Target, a UDP-N-acetylglucosamine 2-epimerase domain-containing protein from Methanohalophilus: MDAVLYNSKIAEEKSTILEDLKLEVGQYLLATIHRASNTDSRQNLTSIINAFVDCGDKIVFPVHPRTAKYMEQYGLWEKANANLVLTPPVGYLDMLKLTANAKKVLTDSGGLQKEACMLGVPCITLRENTEWVETVEGGWNVLVGTEYGKILEKIADFKSNSTKADIFGDGNASGRICEILYMQ

Starting binder, a nanobody: QVQLQQSGGGLVQAGGSLRLSCAASGRTFSTYIMGWFRQAPGKEREFVGGILLVFGFITYADSVRGRFTISRDDAKATVYLQMNSLKPEDTAVYYCATQDNKYTLNFAALPDIWGQGTQVTVSS

Predicted starting complex, target first:
């Protein structure tokens, strides 16, 4: 907990990524797709990218080279690049600043699920399961898999059960979630 | 600040070949896009082709596809434009260009860092 929060404060001071991308706090979604089950499946990756394009929100998507390769191979790159804010991989502090200031996070990464919760940002997980079950039980994370309609639905209507203050206050569920995440 | 130094160019007969170079200097070859543009006398500057260095994706304008090839040498921080089967219509000043914003992955916004320009003249 302390390292993520400490580095997030440094990121707020040092990173210029919101200005560089012309982003407003709380007015964009942050997306990542890393797992082979998604990148190596034409069906899954197509479903996810189409949902991102059709959701009506601005999506910032730092793209790893492996994911970019499959997006190109599946004919998804041009549609994504025309409709989303694609970026190259970003550094750690830039990613923390993007995460902390996002409206919601869309990811299949276990690490980003954890960090989003610790920073008080709702997370939509593009998997059928998660190792961070307590984030789901606490209402900060929802599992949607890779179905187009489910992704769109949760982009539109998923809200956390708690505020950012409740994550660090004396709320039992919030406090327990932070302890479990921090102990990993 | 990235600086771009061009070389190559000159006069060639139609059907000939030339190779242009664009060397990046300054902080790093960390720019994520590099584009080639050209401007013929009395015409607007037009996109010729470009590379997303981070991913290796290359795009060409239709007018040069199949005749021009973009390549890179990362050790020299250099991008090349190999121009084959040159036509008189290819006569122009050729520019390489990049974005100061390292997050940009397309040329929808005009580049903001330009090389000095290299004249290519194709005689009939």
């Amino acid at each position: 907990m302390d390292a993520v929060l400490y580095n997030s404060k440094i990121a707020e001071e040092k990173s210029t990524i919101l200005e560089d991308l012309k982003l407003e706090v709380g007015q964009y979604l942050l997306a990542t797709i890393h797992r082979a089950s998604n990148t190596d499946s034409r069906q899954n990756l197509t479903s996810i990218i189409n949902a991102f394009v059709d959701c009506g929100d601005k999506i910032v998507f730092p793209v790893h080279p492996r994911t970019a390769k499959y997006m190109e191979q599946y004919g998804l790159w041009e549609k994504a690049n025309a409709n989303l804010v694609l970026t190259p991989p970003v550094g750690y502090l830039d990613m923390l600043k993007l995460t902390a200031n996002a409206k919601k996070v869309l990811t299949d990464s276990g690490g980003l699920q954890k960090e989003a919760c610790m920073l008080g940002v709702p997370c939509i997980t593009l998997r059928e399961n998660t190792e961070w079950v307590e984030t789901v039980e606490g209402g900060w994370n929802v599992l949607v898999g890779t179905e187009y309609g489910k992704i769109l639905e949760k982009i539109a209507d998923f809200k956390s059960n708690s505020t950012k203050a409740d994550i660090f206050g004396d709320g039992n569920a919030s406090g327990r979630i932070c302890e479990i995440l921090y102990m990993q | 600040q990235v600086q771009l130094q061009q070389s190559g160019g000159g006069l060639v007969q139609a059907g000939g070949s030339l190779r242009l170079s664009c060397a990046a200097s300054g902080r790093t070859f960390s720019t994520y896009i590099m584009g080639w543009f050209r401007q013929a006398p009395g015409k607007e500057r037009e996109f010729v082709g470009g590379i997303l260095l981070v991913f290796g994706f290359i795009t060409y304008a239709d007018s040069v596809r199949g005749r021009f090839t973009i390549s890179r040498d990362d050790a020299k921080a250099t991008v090349y434009l190999q121009m084959n089967s040159l036509k008189p219509e290819d006569t122009a000043v050729y520019y390489c260009a990049t974005q100061d914003n390292k997050y940009t992955l397309n040329f929808a916004a005009l580049p903001d860092i330009w090389g000095q320009g290299t004249q290519v003249t194709v005689s009939s």

The site combines target helices, including I17, D20, L21 and W77, with a short strand at V85 to T87 and loops bearing V63 and P88. The binder meets it mainly through its CDR2 and CDR3 loops. Numbering is sequential along each chain, rather than by an antibody scheme.

All structures and outcomes here are computed, with no affinity measured. Each trial mutates the binder and is compared with the reference, the best design so far.

Q: Binder F55 packs against target V63, P65, A68 and W77, while N106 grazes target N81 and Y32 has no steady partner. Does Y32W+F55T+N106L improve predicted binding?

A: No, it is predicted to bind far worse, and no reliable pose emerges. Threonine probably cannot cover the hydrophobic patch under the ring, though the other mutations may contribute.

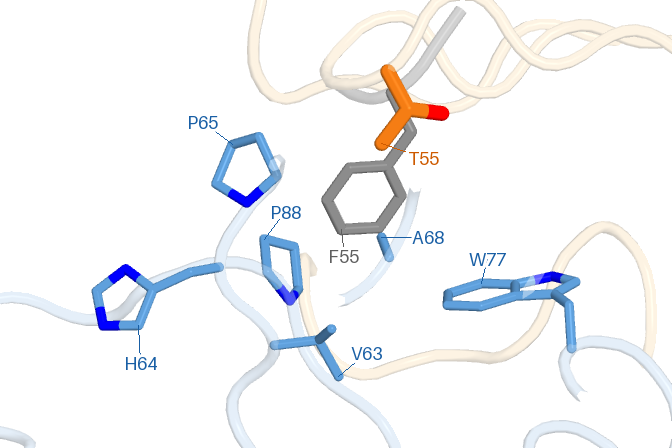
F55T laid onto the reference pose near target V63, P65, A68 and W77, with the old side chain gray, the new one orange and target residues blue. Each close-up shows one of several predicted models, with close polar atoms joined by dashes; the description keeps to bonds found in a majority of the models.

Q: Binder L105 rests on target W77 and L86 to P88, and its backbone hydrogen-bonds to N81. Binder N101 and K102 brush target D20 and P88, respectively. Is N101D+K102I+L105I predicted to bind more strongly?

A: No, it appears much weaker, with no dependable pose. Aspartate may repel target D20, and isoleucine, branched near the backbone, may fit poorly at 105.

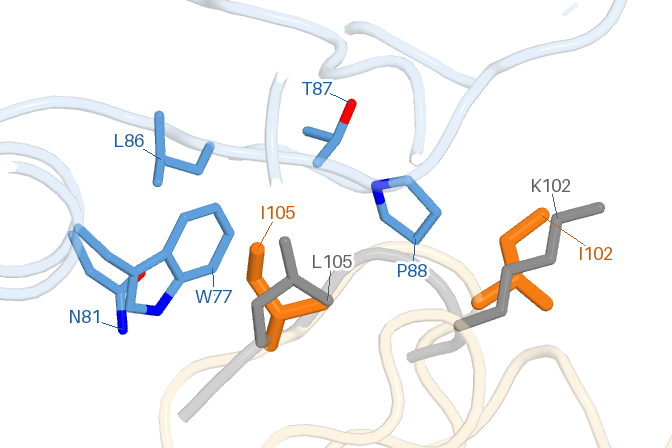
L105I and K102I near target W77 and L86 to P88.

Q: Binder L105 lies against the target strand, K102 skims target P88, and Y32 lacks steady contact. What is the expected outcome of Y32W+K102E+L105Y?

A: Likely greatly impaired. The model cannot place the binder confidently. Tyrosine may crowd the strand, but the charge reversal and tryptophan are not tested separately.

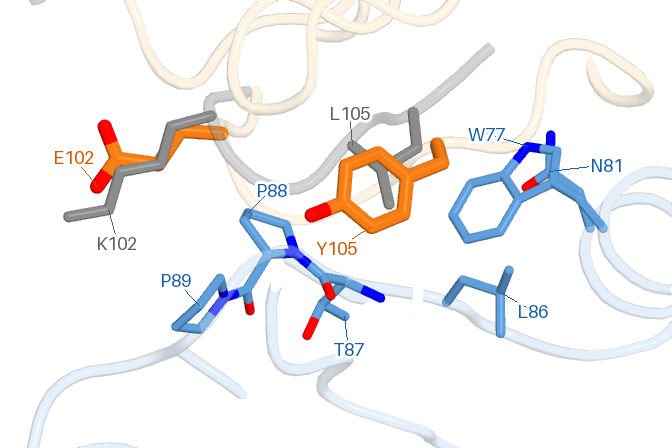
L105Y and K102E near target W77 and L86 to P89.

Q: In CDR2, F55 covers the target's V63 patch and F57 touches target A68, E72 and W77. Binder M34 has no steady contact. Is M34V+F55Y+F57I harmful or helpful?

A: Neither, apparently, in the prediction, so the reference stays. Y55 keeps the packing and hydrogen-bonds to the backbone of target V63 and T87. I57 loses target A68, L105 loses target W77, and V34 remains uninvolved. Gains and losses may cancel.

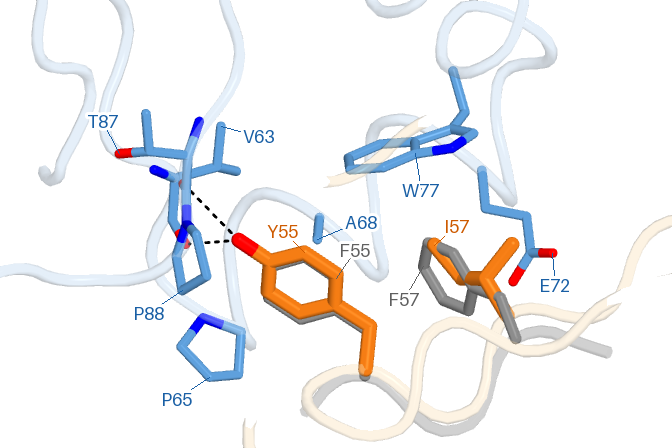
F55Y and F57I near target V63, A68, W77 and T87.

Q: Binder V54 sits on target P88, beside F55 on its patch, while Y32 has no steady partner. Would Y32W+V54N+F55N hurt the predicted grip?

A: Yes, it is expected to weaken greatly, leaving no credible pose. Two polar amides are probably poor substitutes on this nonpolar surface.

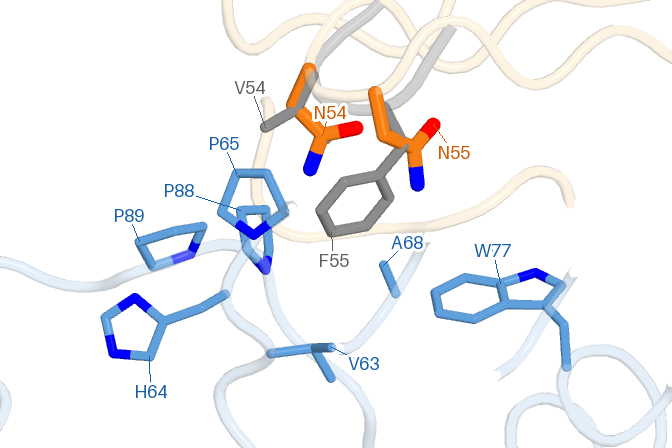
F55N and V54N laid onto the reference pose near target V63, P65 and P88.

Q: Binder L52 and F57 both touch target W77, with F57 also reaching A68 and E72. Binder T104 has no steady contact. Does L52N+F57I+T104R improve predicted binding?

A: Yes, predicted binding goes up, and this becomes the reference. R104 packs against target L21 and V85, I57 keeps all three partners, and N52 only grazes W77. Binder T59 now touches target E78, binder R65 forms a salt bridge with it, and Y103 adds packing on target D94. Binder V54 loses target P88, while L105 loses W77 and its N81 bond.

Arginine's long aliphatic stem plausibly reaches surface that threonine cannot, but no mutation earns the credit alone.

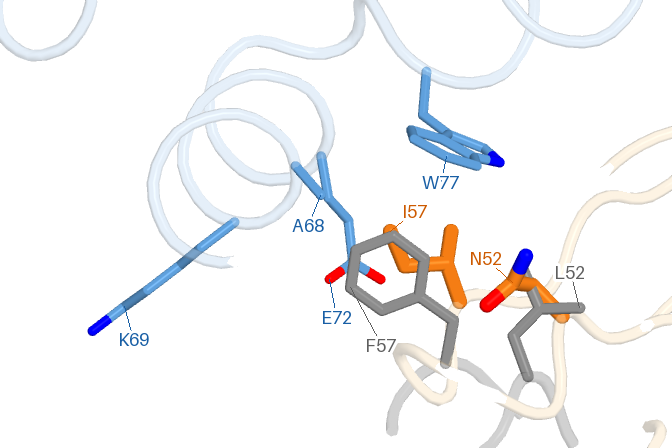
F57I and L52N near target A68, E72 and W77.

Q: Binder L105 now packs on target L86 to P88 and makes a backbone hydrogen bond with L86. F55 covers its patch, and K102 brushes target D20 and P88. Is F55L+K102Y+L105W predicted to bind more strongly?

A: No, it appears weaker. L55 loses target V63, and Y102 only skims P88. W105 keeps the bond and spreads onto target V63, P65 and P89. Binder A108 gains target V85 as R104 loses it, and Y32 slips off target P88. The extra bulk may unsettle neighboring contacts.

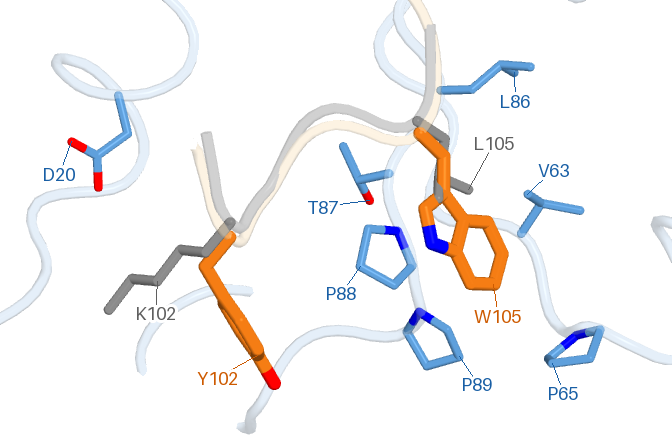
L105W and K102Y near target D20, V63 and L86 to P89.

Q: Binder Y103 packs on target I17, D20, L21, V90 and D94, hydrogen-bonding to D94. L105 lies along the strand, and N106 hydrogen-bonds to the backbone of target N81, L84 and L86. What is the expected outcome of Y103K+L105W+N106L?

A: Likely severely impaired, with no trustworthy pose. Lysine lacks a flat ring and leucine's side chain cannot hydrogen-bond, so two anchors are probably lost together.

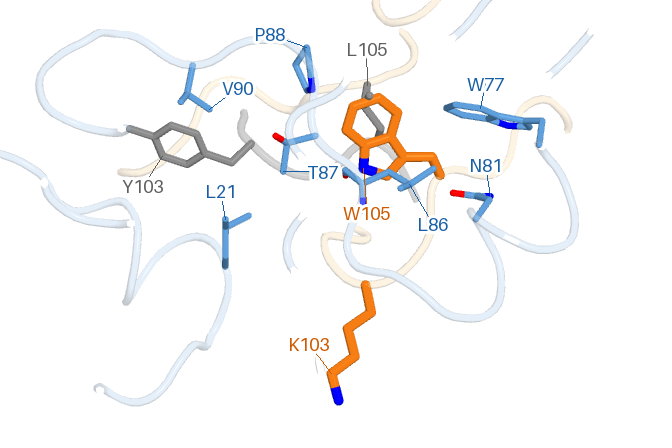
L105W and Y103K near target L21, L86 and V90.

Q: Binder Y32 touches target P88, while L105 and N106 both bond to target L86. Is Y32F+L105V+N106Q harmful or helpful?

A: Very harmful, the prediction suggests. V105 keeps its packing and Q106 still bonds to target N81 and L84, but neither bonds to L86. F32 loses steady contact, and although V54 regains target P88, the A68 and E78 contacts vanish. Glutamine's extra carbon may put its amide out of register.

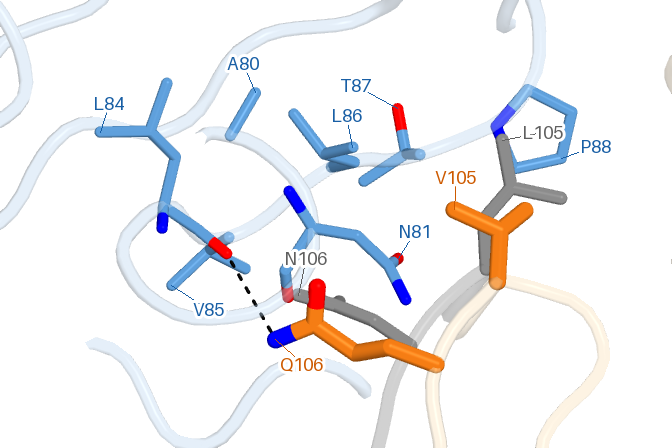
L105V and N106Q near target N81, L84 and L86.

Q: Binder N52 grazes target W77, T59 touches target E78, and N106 bonds to the target backbone. Would N52L+T59Y+N106M hurt the predicted grip?

A: Yes, it is expected to weaken sharply. L52 packs on target W77 and Y59 hydrogen-bonds to it, but M106 merely brushes N81. The salt bridge disappears, and binder R104 nears the like-charged target K22. Losing the asparagine's bonds probably outweighs the gains.

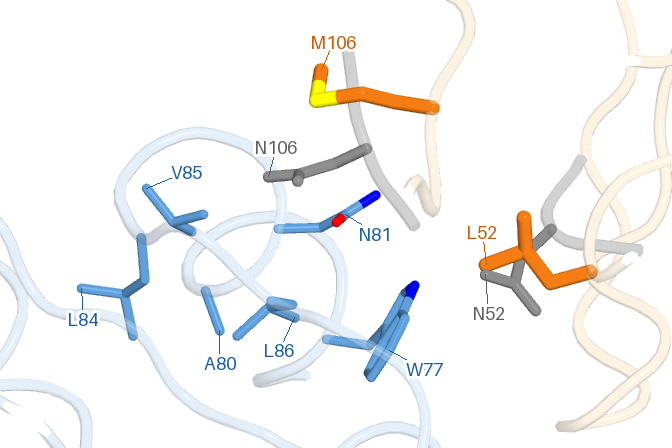
N106M and N52L near target W77, N81, L84 and L86.

Q: Binder I57 contacts target A68, E72 and W77, Y103 sits among target I17, L21 and V90, and L105 follows the strand. Does I57S+Y103V+L105Y improve predicted binding?

A: No, it is modelled as far worse, without a convincing pose. Serine and valine probably leave hydrophobic surface uncovered, while tyrosine may crowd the strand.

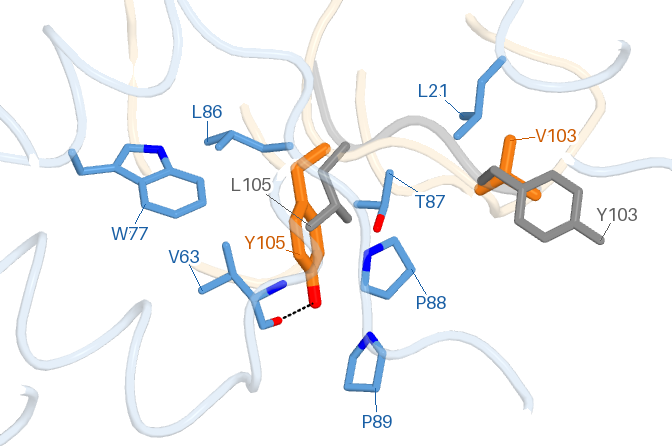
L105Y and Y103V near target L21 and L86 to P89.

Q: Binder Y32 touches target P88, Y103 hydrogen-bonds to target D94, and L105 meets the strand through both side chain and backbone. Is Y32N+Y103W+L105G predicted to bind more strongly?

A: Yes, it appears stronger and becomes the reference. W103 keeps all the tyrosine's packing partners but hydrogen-bonds to target D20 instead. G105 retains only the backbone bond with L86. Binder N32 and V54 pack on target P88, and N52 on W77.

The larger ring may cover its patch better, and glycine may let the loop settle closer, though their effects cannot be separated.

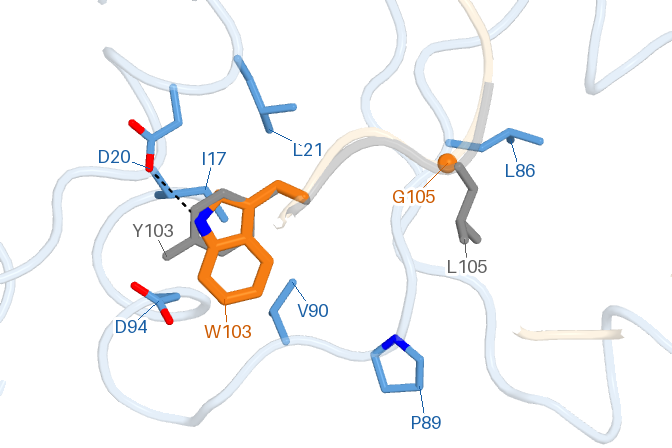
Y103W and L105G near target I17, D20, L21, L86 and V90.

Q: Binder F55 packs on target V63, P65, A68 and W77, G105 bonds to target L86, and A108 has no steady partner. What is the expected outcome of F55Y+G105L+A108F?

A: Likely impaired. Y55 hydrogen-bonds to the target V63 backbone but stops packing on V63 and W77. L105 restores strand packing and F108 touches target K58 and V85, yet binder N32, N52 and V54 lose their contacts. The added bulk may hold the other loops away.

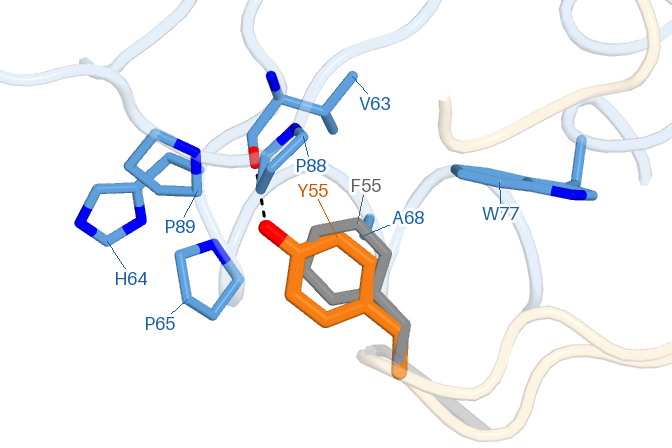
F55Y near target V63, P65, A68 and W77.

Q: Binder N101 hydrogen-bonds to the backbone of target D20, and G105 and N106 to that of target L86. Is N101G+G105Y+N106R harmful or helpful?

A: Apparently very harmful in the prediction, which finds no reliable pose. Glycine removes one amide, and two large side chains probably disrupt the close approach to the strand.

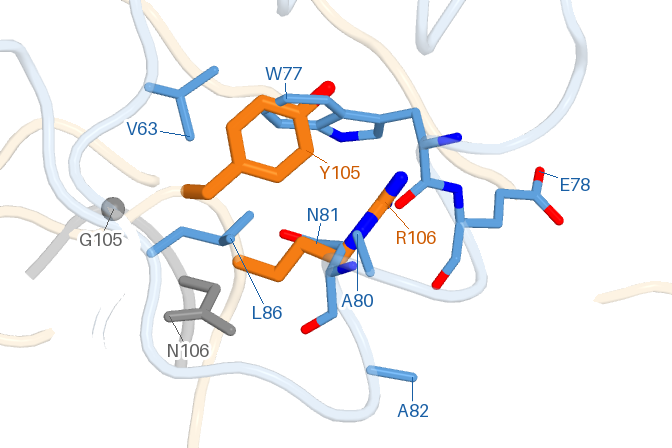
G105Y and N106R laid onto the reference pose near target W77, N81 and L86.

Q: Binder F55 and I57 share target A68 and W77, while N106 bonds to target N81, L84 and L86. Would F55W+I57F+N106V hurt the predicted grip?

A: Yes, it is expected to weaken greatly, and the pose is uncertain. Phenylalanine fits at 57 in the starting design, so suspicion falls more on tryptophan's size or valine's missing amide.

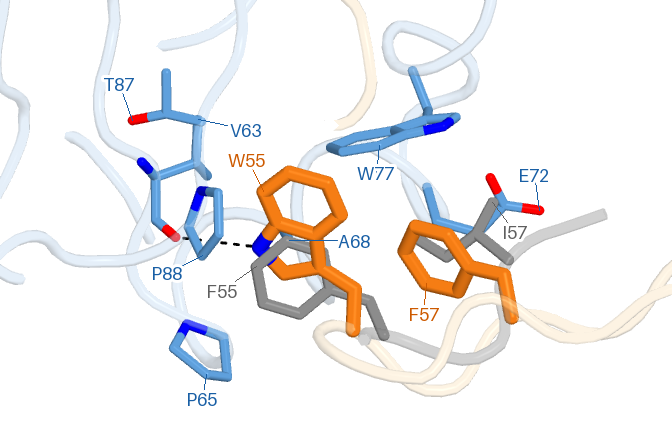
F55W and I57F near target V63, A68, E72 and W77.

Q: Binder T59 touches target E78, W103 covers target I17, L21 and V90, and G105 pairs with target L86. Does T59Y+W103N+G105N improve predicted binding?

A: No, it is computed to be far worse, with no dependable pose. Asparagine probably cannot replace the broad hydrophobic face at 103, though the other mutations may share the blame.

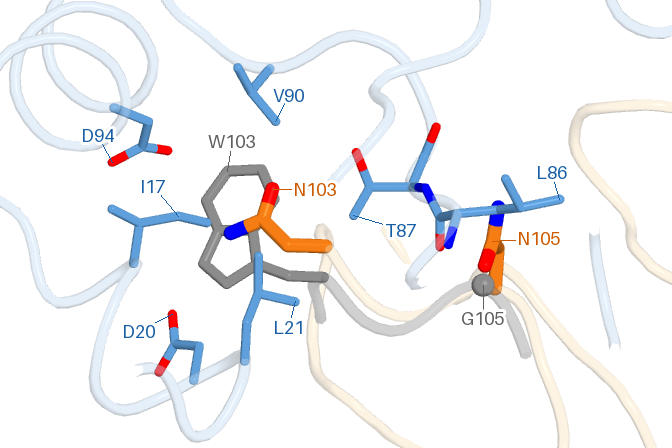
W103N and G105N near target I17, L21, L86 and V90.

Q: Binder V54 rests on target P88, T59 touches target E78, and N106 bonds to three target residues. Is V54A+T59I+N106S predicted to bind more strongly?

A: No, it appears much weaker and yields no credible pose. Serine is polar but probably too short to reproduce the amide's bonds, and alanine offers less packing.

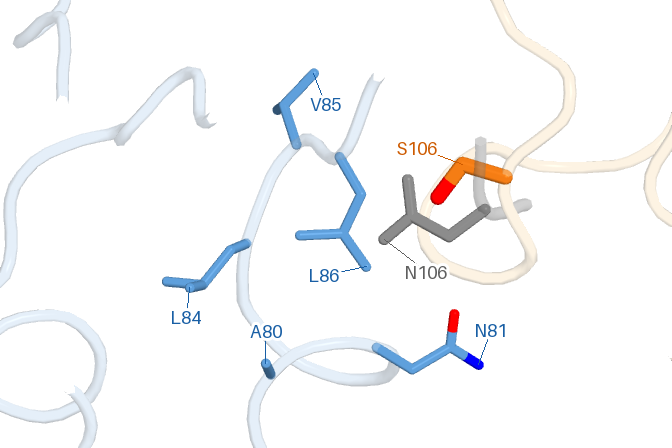
N106S laid onto the reference pose near target N81, L84 and L86.

The best design carries L52N+F57I+T104R and Y32N+Y103W+L105G. It is predicted to bind better than the start, with a confidently modelled interface.

Final sequence: QVQLQQSGGGLVQAGGSLRLSCAASGRTFSTNIMGWFRQAPGKEREFVGGINLVFGIITYADSVRGRFTISRDDAKATVYLQMNSLKPEDTAVYYCATQDNKWRGNFAALPDIWGQGTQVTVSS

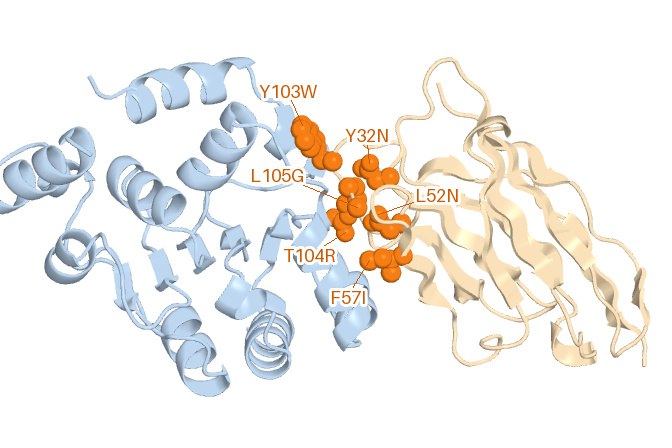
The final complex, with the target pale blue, the binder pale orange and side chains that differ from the start as orange spheres.

The predictions favor two aromatic anchors on the binder: phenylalanine at 55 over target V63, P65, A68 and W77, and tryptophan or tyrosine at 103 against target I17, L21 and V90. They also favor asparagine at 106 to bond with the target backbone around L86, beside a backbone bond from 105, where glycine suffices. Support comes from hydrophobic binder residues at 54 and 57, R104 on target L21 and V85, and binder R65 paired with target E78.

The predictions disfavor nonaromatic anchors, large rings at 105 and every tested replacement of N106. Because mutations come in groups, these preferences are inferences, but they suggest preserving both anchors and the backbone bonds before adding bulk.